# Nanobody design review: bacterial large ribosomal subunit protein uL23

Target, uL23: MRPVHEIIHRAVVTEKSVMERAHSRYAFEVASDASKPVIRQAVEDFFKVNVVSVRTIKVPEKKRRFGRYPGKKPVWKKAIVTLKEGQKIEMLEAE

Starting nanobody, numbered sequentially along the chain: EVQLVESGGGVVQPGGSLRLSCAASGFTYRLYFSYWYRQAAGIERELIASITTGGNTFYVDSVKGRFTISRDNSENTMYLQMNSLRAEDTGLYYCARRPFPTGPDGRREEYWGQGTLVTVSS

Predicted starting complex, target first:
């Protein structure tokens, strides 16, 4: 089994993703080859929560509206995890 | 200031056991990964075991079934119980911790101890 840090790379912190936390939805950058069951288990193990569903999205290479620029974020995988009603990952909000 | 201090290294016969400790101070993150690495002479430092805040563990194949990573209830100290030691386990053992990235700037330093020496002599 791969270490959890190889599955879950970071929390996604955007205005939209933070607002979604009020609805028990949390976004993470995850390994591109991680399946939904693997992500669910890693999130439950790492954060000690119950996951109701996992959605995954491949986020395309970011480009600026005025053409290409040096330094870009490559294609990456985003997981949106919905927790059992009433559960929160408060440690993410403290940061 | 974050400090990690390893202890418990020593000289042991093949087949013997040692318990390494890593005491952490100044570490204030609530979500993190904790690691044991080892480095034999002339070889790159290698990850051998890890444990998460939630207690999820990982071991490389060469130590599975022989080594056990754990931590105390306060999470200030973690341990590596090493059983059935072999000559190839000789090396300098480091503990490390890495906070889980949660901010927009994402950068998180990995913190290291100075190492404790384990010698398995035949």
């Amino acid at each position: 089994m791969r270490p959890v840090h190889e599955i879950i790379h970071r929390a996604v912190v955007t205005e939209k993703s933070v607002m979604e936390r009020a609805h028990s939805r949390y976004a993470f950058e995850v390994a591109s080859d991680a399946s939904k069951p693997v992500i669910r288990q890693a999130v439950e193990d790492f954060f000690k929560v119950n996951v109701v569903s996992v959605r995954t999205i491949k986020v395309p290479e970011k480009k600026r509206r005025f053409g290409r620029y040096p330094g870009k974020k490559p294609v990456w995988k985003k997981a949106i995890v919905t927790l059992k009603e009433g559960q929160k990952i408060e440690m993410l909000e403290a940061e | 200031e974050v400090q990690l201090v390893e202890s418990g290294g020593g000289v042991v016969q093949p087949g013997g056991s040692l318990r390494l400790s890593c005491a952490a101070s100044g570490f204030t993150y609530r979500l993190y990964f904790s690691y044991w690495y080892r480095q034999a002479a002339g070889i790159e430092r290698e990850l051998i075991a890890s444990i998460t805040t939630g207690g999820n563990t990982f071991y490389v194949d060469s130590v599975k079934g022989r080594f056990t990573i754990s931590r105390d209830n306060s999470e200030n100290t973690m341990y590596l119980q090493m059983n059935s030691l072999r000559a190839e386990d000789t090396g300098l053992y480091y503990c490390a911790r890495r906070p889980f990235p949660t901010g927009p700037d994402g950068r998180r330093e990995e913190y290291w101890g100075q190492g404790t020496l384990v010698t398995v002599s035949s």

All structures and binding effects described here were computed, not measured.

## CDR1 and CDR2 near target M91, D45 and F46

The first candidate carried R30->V in CDR1, where the arginine only grazed target M91. The mutation was predicted to leave the interaction essentially alone, and the starting design remained the incumbent, the best so far. Valine rested against M91, while binder T102 lost its hydrogen bond and packing with target E95. The gain and loss may have offset each other.

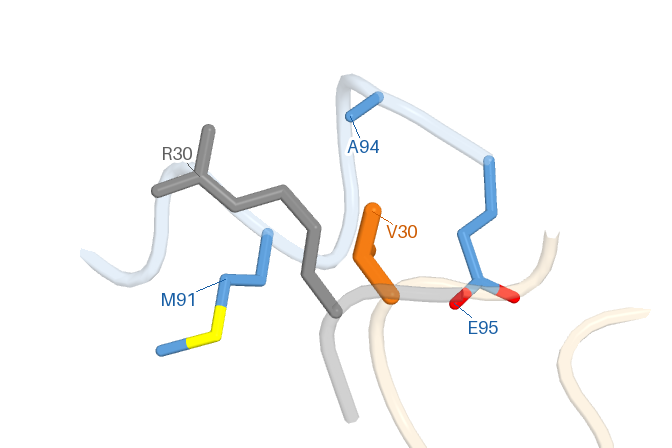
R30->V beside target M91, A94 and E95, with the old side chain in gray, the new in orange and target residues in blue. Dashes in these pictures mark polar contacts in a single prediction; the text follows the consensus of the predictions, so the two can differ.

N56->A replaced a CDR2 asparagine that lay against target D45 and hydrogen-bonded to it. Introduced into the incumbent, it produced a gain in predicted binding and was carried forward. Alanine kept the packing without the bond. An exposed hydrogen bond competes with water, so this one may not have repaid the cost of desolvating and ordering the amide.

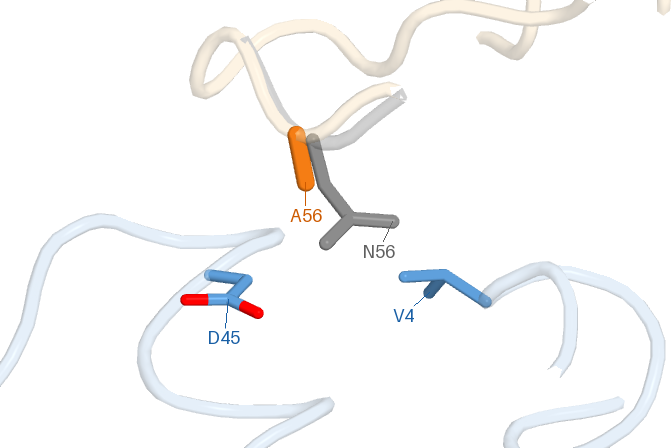
N56->A with target V4 and D45.

F33->W/D105->S changed a CDR1 phenylalanine seated against target V4, H5 and F46, and a CDR3 aspartate that skimmed target R10. The modelled grip loosened, and the pair was dropped. The binder shifted: tryptophan kept H5 and F46 but lost V4, serine made no lasting contact, and binder G103 lost its backbone hydrogen bond to R10. The larger ring may have fitted poorly, though neither mutation was tested alone.

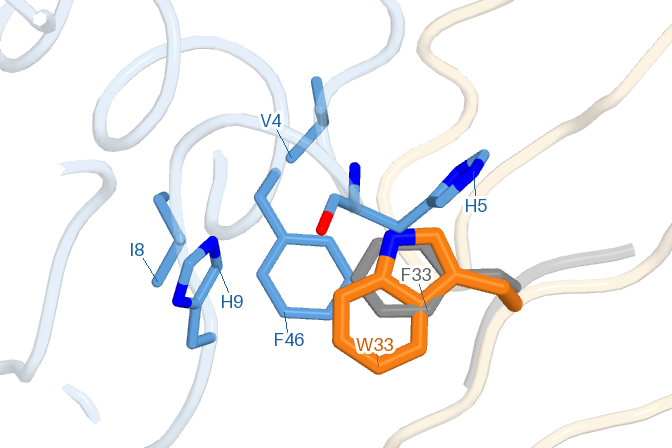
F33->W among target V4, H5, I8, H9 and F46.

Y32->L replaced a CDR1 tyrosine in marginal contact with target F46. The mutation weakened the predicted interaction and was not kept. Leucine was equally peripheral, but binder R30 gained contact with target A94 and binder G103 lost its bond to target R10. These indirect changes suggested that the tyrosine helped position the binding loops.

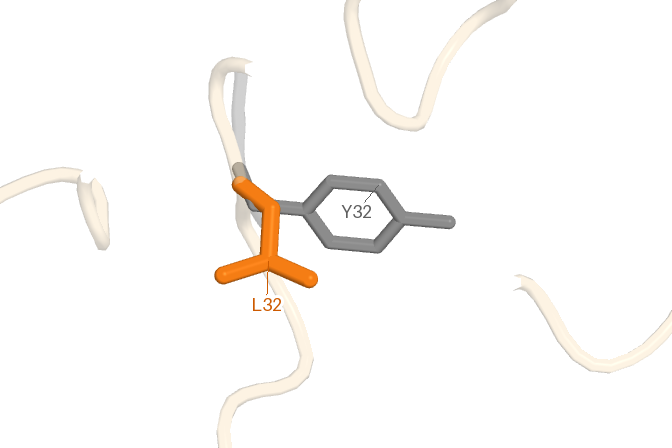
Y32->L, with no target residue near enough to draw.

Y29->L altered another CDR1 tyrosine, which only just reached target E95. In the incumbent it produced a large loss in predicted binding and was rejected. The candidate could not be placed reliably on the target. So faint an original contact did not explain the loss; the ring may instead have supported the fold of CDR1.

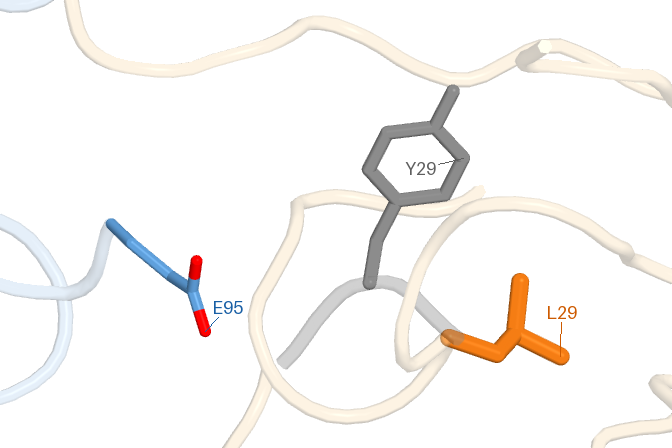
Y29->L with target E95.

R30->G removed a side chain that brushed target M91 and A94. The computed grip loosened sharply, and the incumbent stood. Glycine remained at the fringe of M91, and binder R108 came near the likewise positive target R10. Since valine had been tolerated at position 30, added backbone flexibility was a likelier cause than the missing charge.

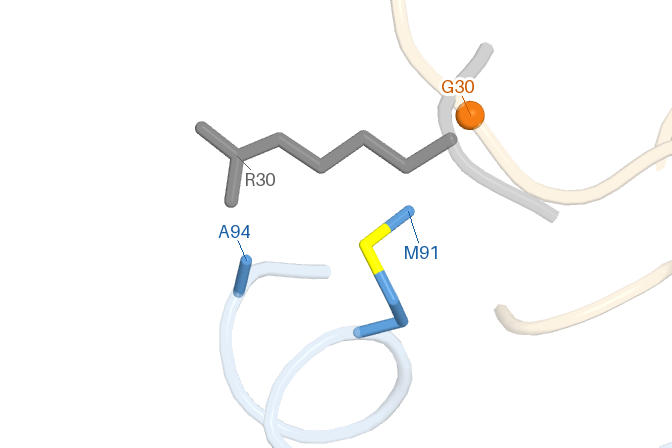
R30->G with target M91 and A94.

## CDR3 and the surface around target R10 and A11

T102->I changed a CDR3 threonine that lay against target L92 and E95. The mutation strengthened the predicted interaction, and this candidate became the incumbent. Isoleucine contacted target A11 and L92, and binder G103 gained a backbone-to-backbone hydrogen bond with A11. A nonpolar branched side chain probably seated the loop better along the target strand, even though binder R108 drew close to target R10.

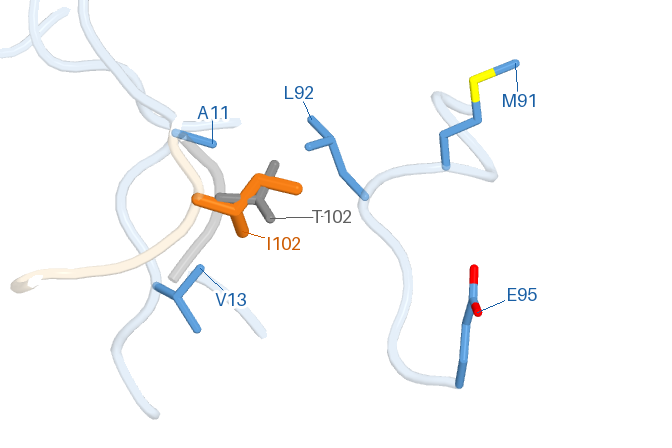
T102->I with target A11, V13, M91, L92 and E95.

Y32->L/F100->M combined the earlier mutation at the edge of target F46 with replacement of a ring surrounded by target I8, R10, A11, F28, F46 and F47. Together they produced a large loss in computed binding and were discarded. Methionine reached only I8, F46 and F47, while L32 stayed peripheral. Binder I102 lost target A11, although binder Y35 gained a hydrogen bond to target H5. Poorer filling of the hydrophobic pocket probably contributed, but Y32->L had already been unfavorable alone.

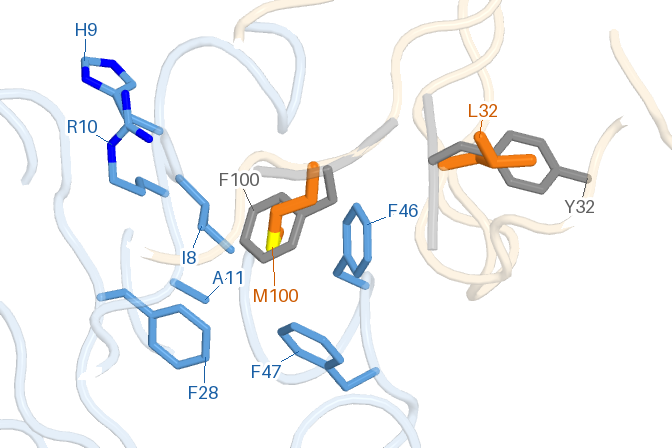
Y32->L/F100->M with target residues including I8, A11, F28, F46 and F47.

F33->T/P101->M replaced the ring against target V4, H5 and F46, along with a proline that rested on target R10 and shared a backbone hydrogen bond with target A11. The predicted grip became far looser, and neither mutation was retained. No dependable binding pose emerged. Lost aromatic packing, a less rigid CDR3 or both could have been responsible.

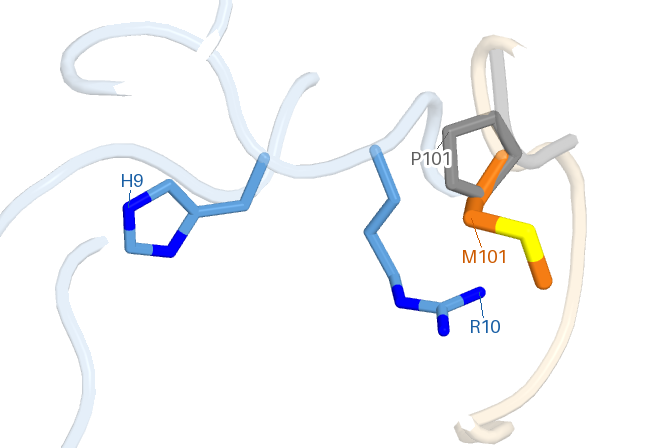
P101->M with target H9 and R10.

I102->L exchanged the isoleucine on target A11 and L92 for its isomer. This weakened the modelled interaction, so isoleucine stayed. Leucine lay against target E95 instead, while binder F100 picked up L92. Hydrophobicity alone was evidently insufficient: isoleucine, which branches next to the backbone, probably directed its nonpolar bulk toward A11 more effectively.

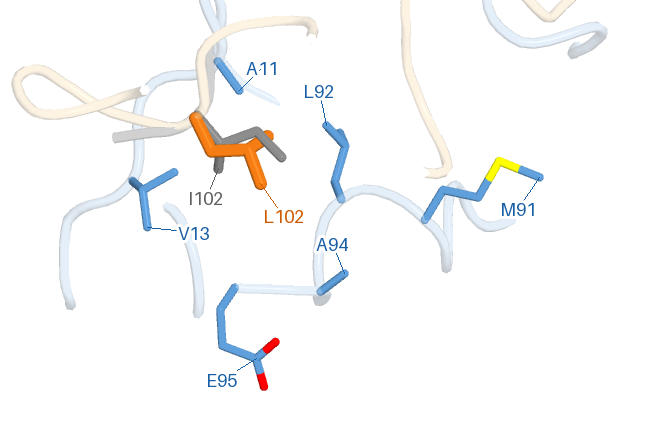
I102->L with target residues including A11, L92 and E95.

## The target's N-terminus and the pocket beside F46

T53->S/F58->W changed two CDR2 residues, a threonine at the margin of target F46 and a phenylalanine against target M1 and P3. Introduced together, they produced a gain in predicted binding, and both entered the incumbent. Tryptophan covered target R2 and P3 and hydrogen-bonded to the backbone of M1, serine remained marginal, and binder R108 no longer sat near target R10. The indole, with an NH donor that phenylalanine lacks, offered a plausible explanation, but its share was not isolated.

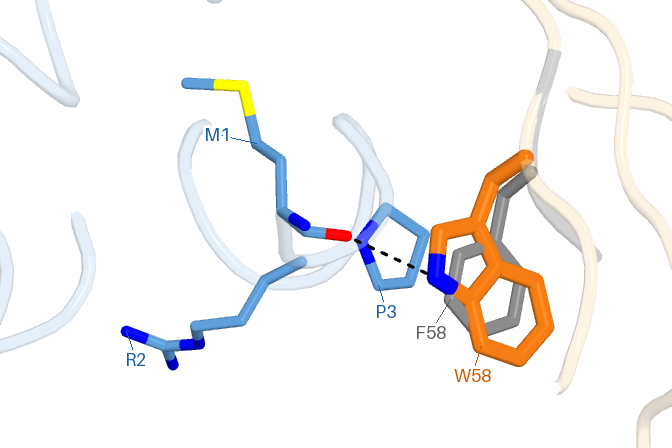
F58->W with target M1, R2 and P3.

F100->R put a charged side chain in place of the ring enclosed by target I8, R10, A11, F28, F46 and F47. The computed grip slackened drastically, and the candidate was rejected. It had no trustworthy pose from which to read contacts. Burying a positive charge in a largely nonpolar pocket, next to target R10, would be expected to be costly.

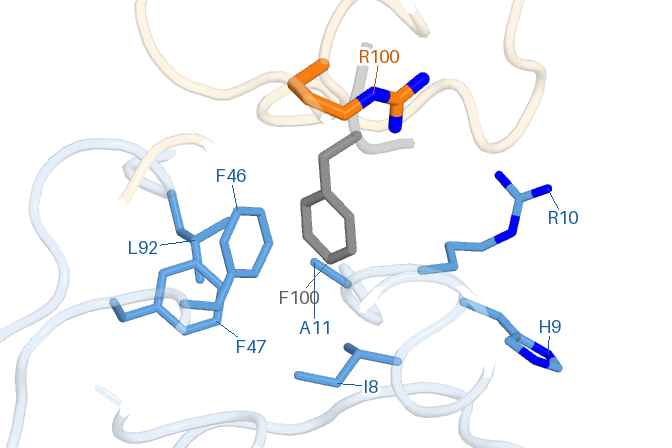
F100->R laid onto the earlier design's pose, with target residues including I8, R10, F46 and F47.

F33->N substituted a small amide for the ring on target V4, H5 and F46. The mutation greatly weakened the predicted interaction and was dropped. Asparagine lost V4 and scarcely reached H5 and F46. It was probably too short and too polar to cover this patch, in keeping with the earlier candidate that carried threonine here.

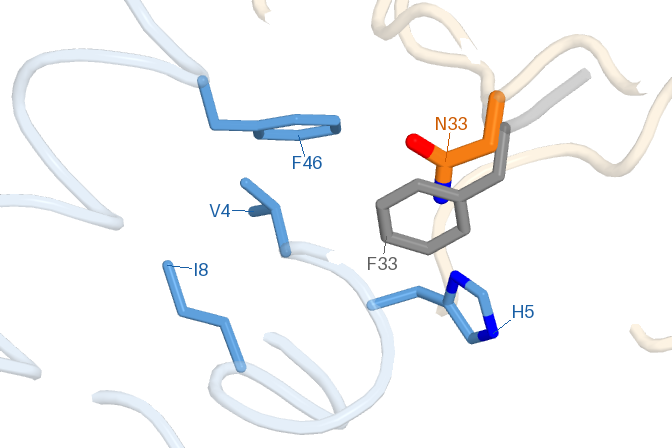
F33->N with target V4, H5, I8 and F46.

W58->Y/D105->E replaced the tryptophan that bonded to target M1 and covered R2 and P3, and lengthened the aspartate skimming target R10. The pair produced no appreciable net change in predicted binding, so the incumbent was kept. Tyrosine retained R2 and P3 without the hydrogen bond, glutamate found no stable partner, and binder R108 approached R10. Aromatic packing at position 58 may therefore have mattered more than the bond.

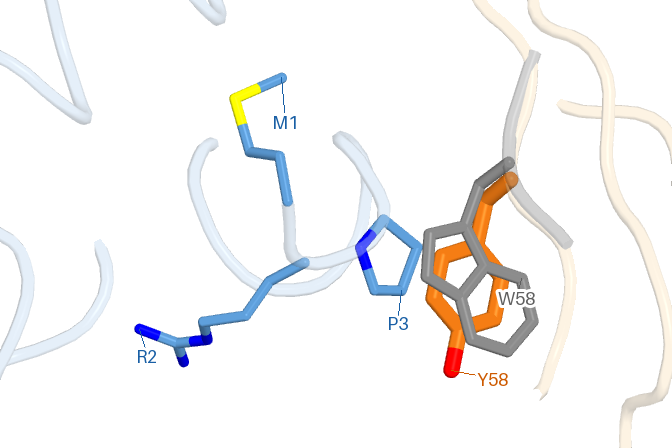
W58->Y with target M1, R2 and P3.

F33->L put an aliphatic side chain where the ring met target V4, H5 and F46. The modelled grip loosened, and phenylalanine was retained. Leucine held only H5, binder T52 lost its contact with V4, and binder R108 moved near target R10. Taken with the other substitutions here, this suggested that the patch favored the size and flat shape of phenylalanine as well as its nonpolar character.

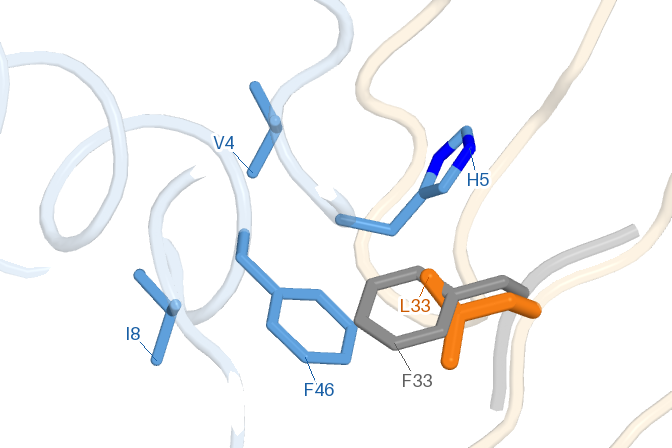
F33->L with target V4, H5, I8 and F46.

## The CDR3 rim and the patch around target F47

D105->E, on its own, extended the aspartate that lightly touched target R10. It left the predicted interaction about where it was and was not adopted. Glutamate made no persistent contact with the target, suggesting an exposed position where either acid would serve. The result also supported reading W58->Y as roughly neutral in the earlier pair.

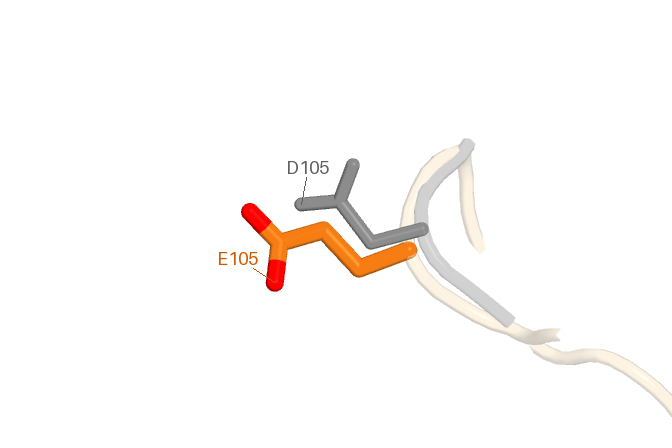
D105->E, with no target residue close enough to be shown.

L31->V shortened a CDR1 leucine nestled against target F47, M91 and L92. Placed in the incumbent, it produced a loss in predicted binding and was set aside. Valine kept M91 and met target F46, but gave up F47 and L92. Leucine's extra reach probably allowed it to span this hydrophobic patch.

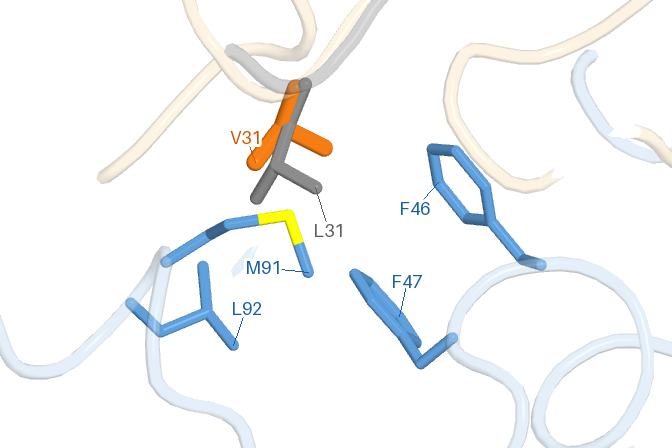
L31->V with target F46, F47, M91 and L92.

## The whole interface

The best design carried T53->S/N56->A/F58->W/T102->I. It was predicted to bind far better than the starting nanobody, and its interface was modelled with confidence.

Its sequence: EVQLVESGGGVVQPGGSLRLSCAASGFTYRLYFSYWYRQAAGIERELIASITSGGATWYVDSVKGRFTISRDNSENTMYLQMNSLRAEDTGLYYCARRPFPIGPDGRREEYWGQGTLVTVSS

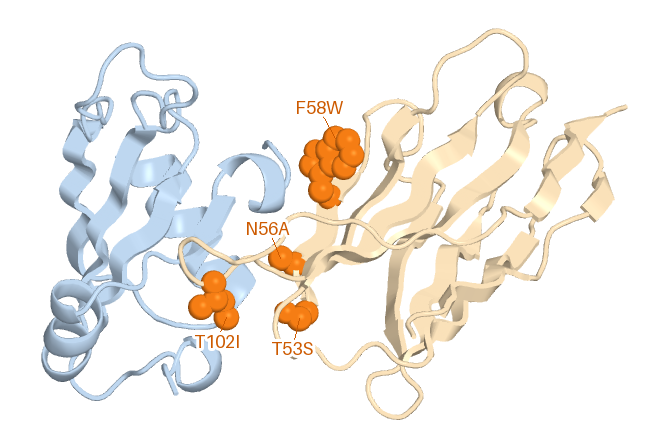
The final complex, with the target in pale blue, the binder in pale orange and side chains that differ from the start as orange spheres.

The predictions favored a closely fitted hydrophobic center. Binder F100 filled the pocket formed by target I8, R10, A11, F28, F46 and F47, binder F33 covered target V4, H5 and F46, and binder L31 spanned target F47, M91 and L92. Beside them, the backbones of binder P101 and G103 hydrogen-bonded to the target strand at R10 and A11, with isoleucine the preferred side chain at binder position 102. In CDR2, the predictions favored a small alanine at 56 against target D45, and tryptophan or tyrosine at 58 over target R2 and P3, both assessed with serine at binder position 53.

They disfavored a positive charge at binder position 100, smaller or polar residues at 33, a shorter side chain at 31 and leucine at 102. Tryptophan at 33 and methionine at 100 or 101 also fared poorly, though each was tested only in a pair. Sparse contact did not make a binder position free to change: valine at 30 and glutamate at 105 were tolerated, but glycine at 30 or leucine in place of Y29 or Y32 reduced predicted binding, possibly by disturbing the shape of CDR1.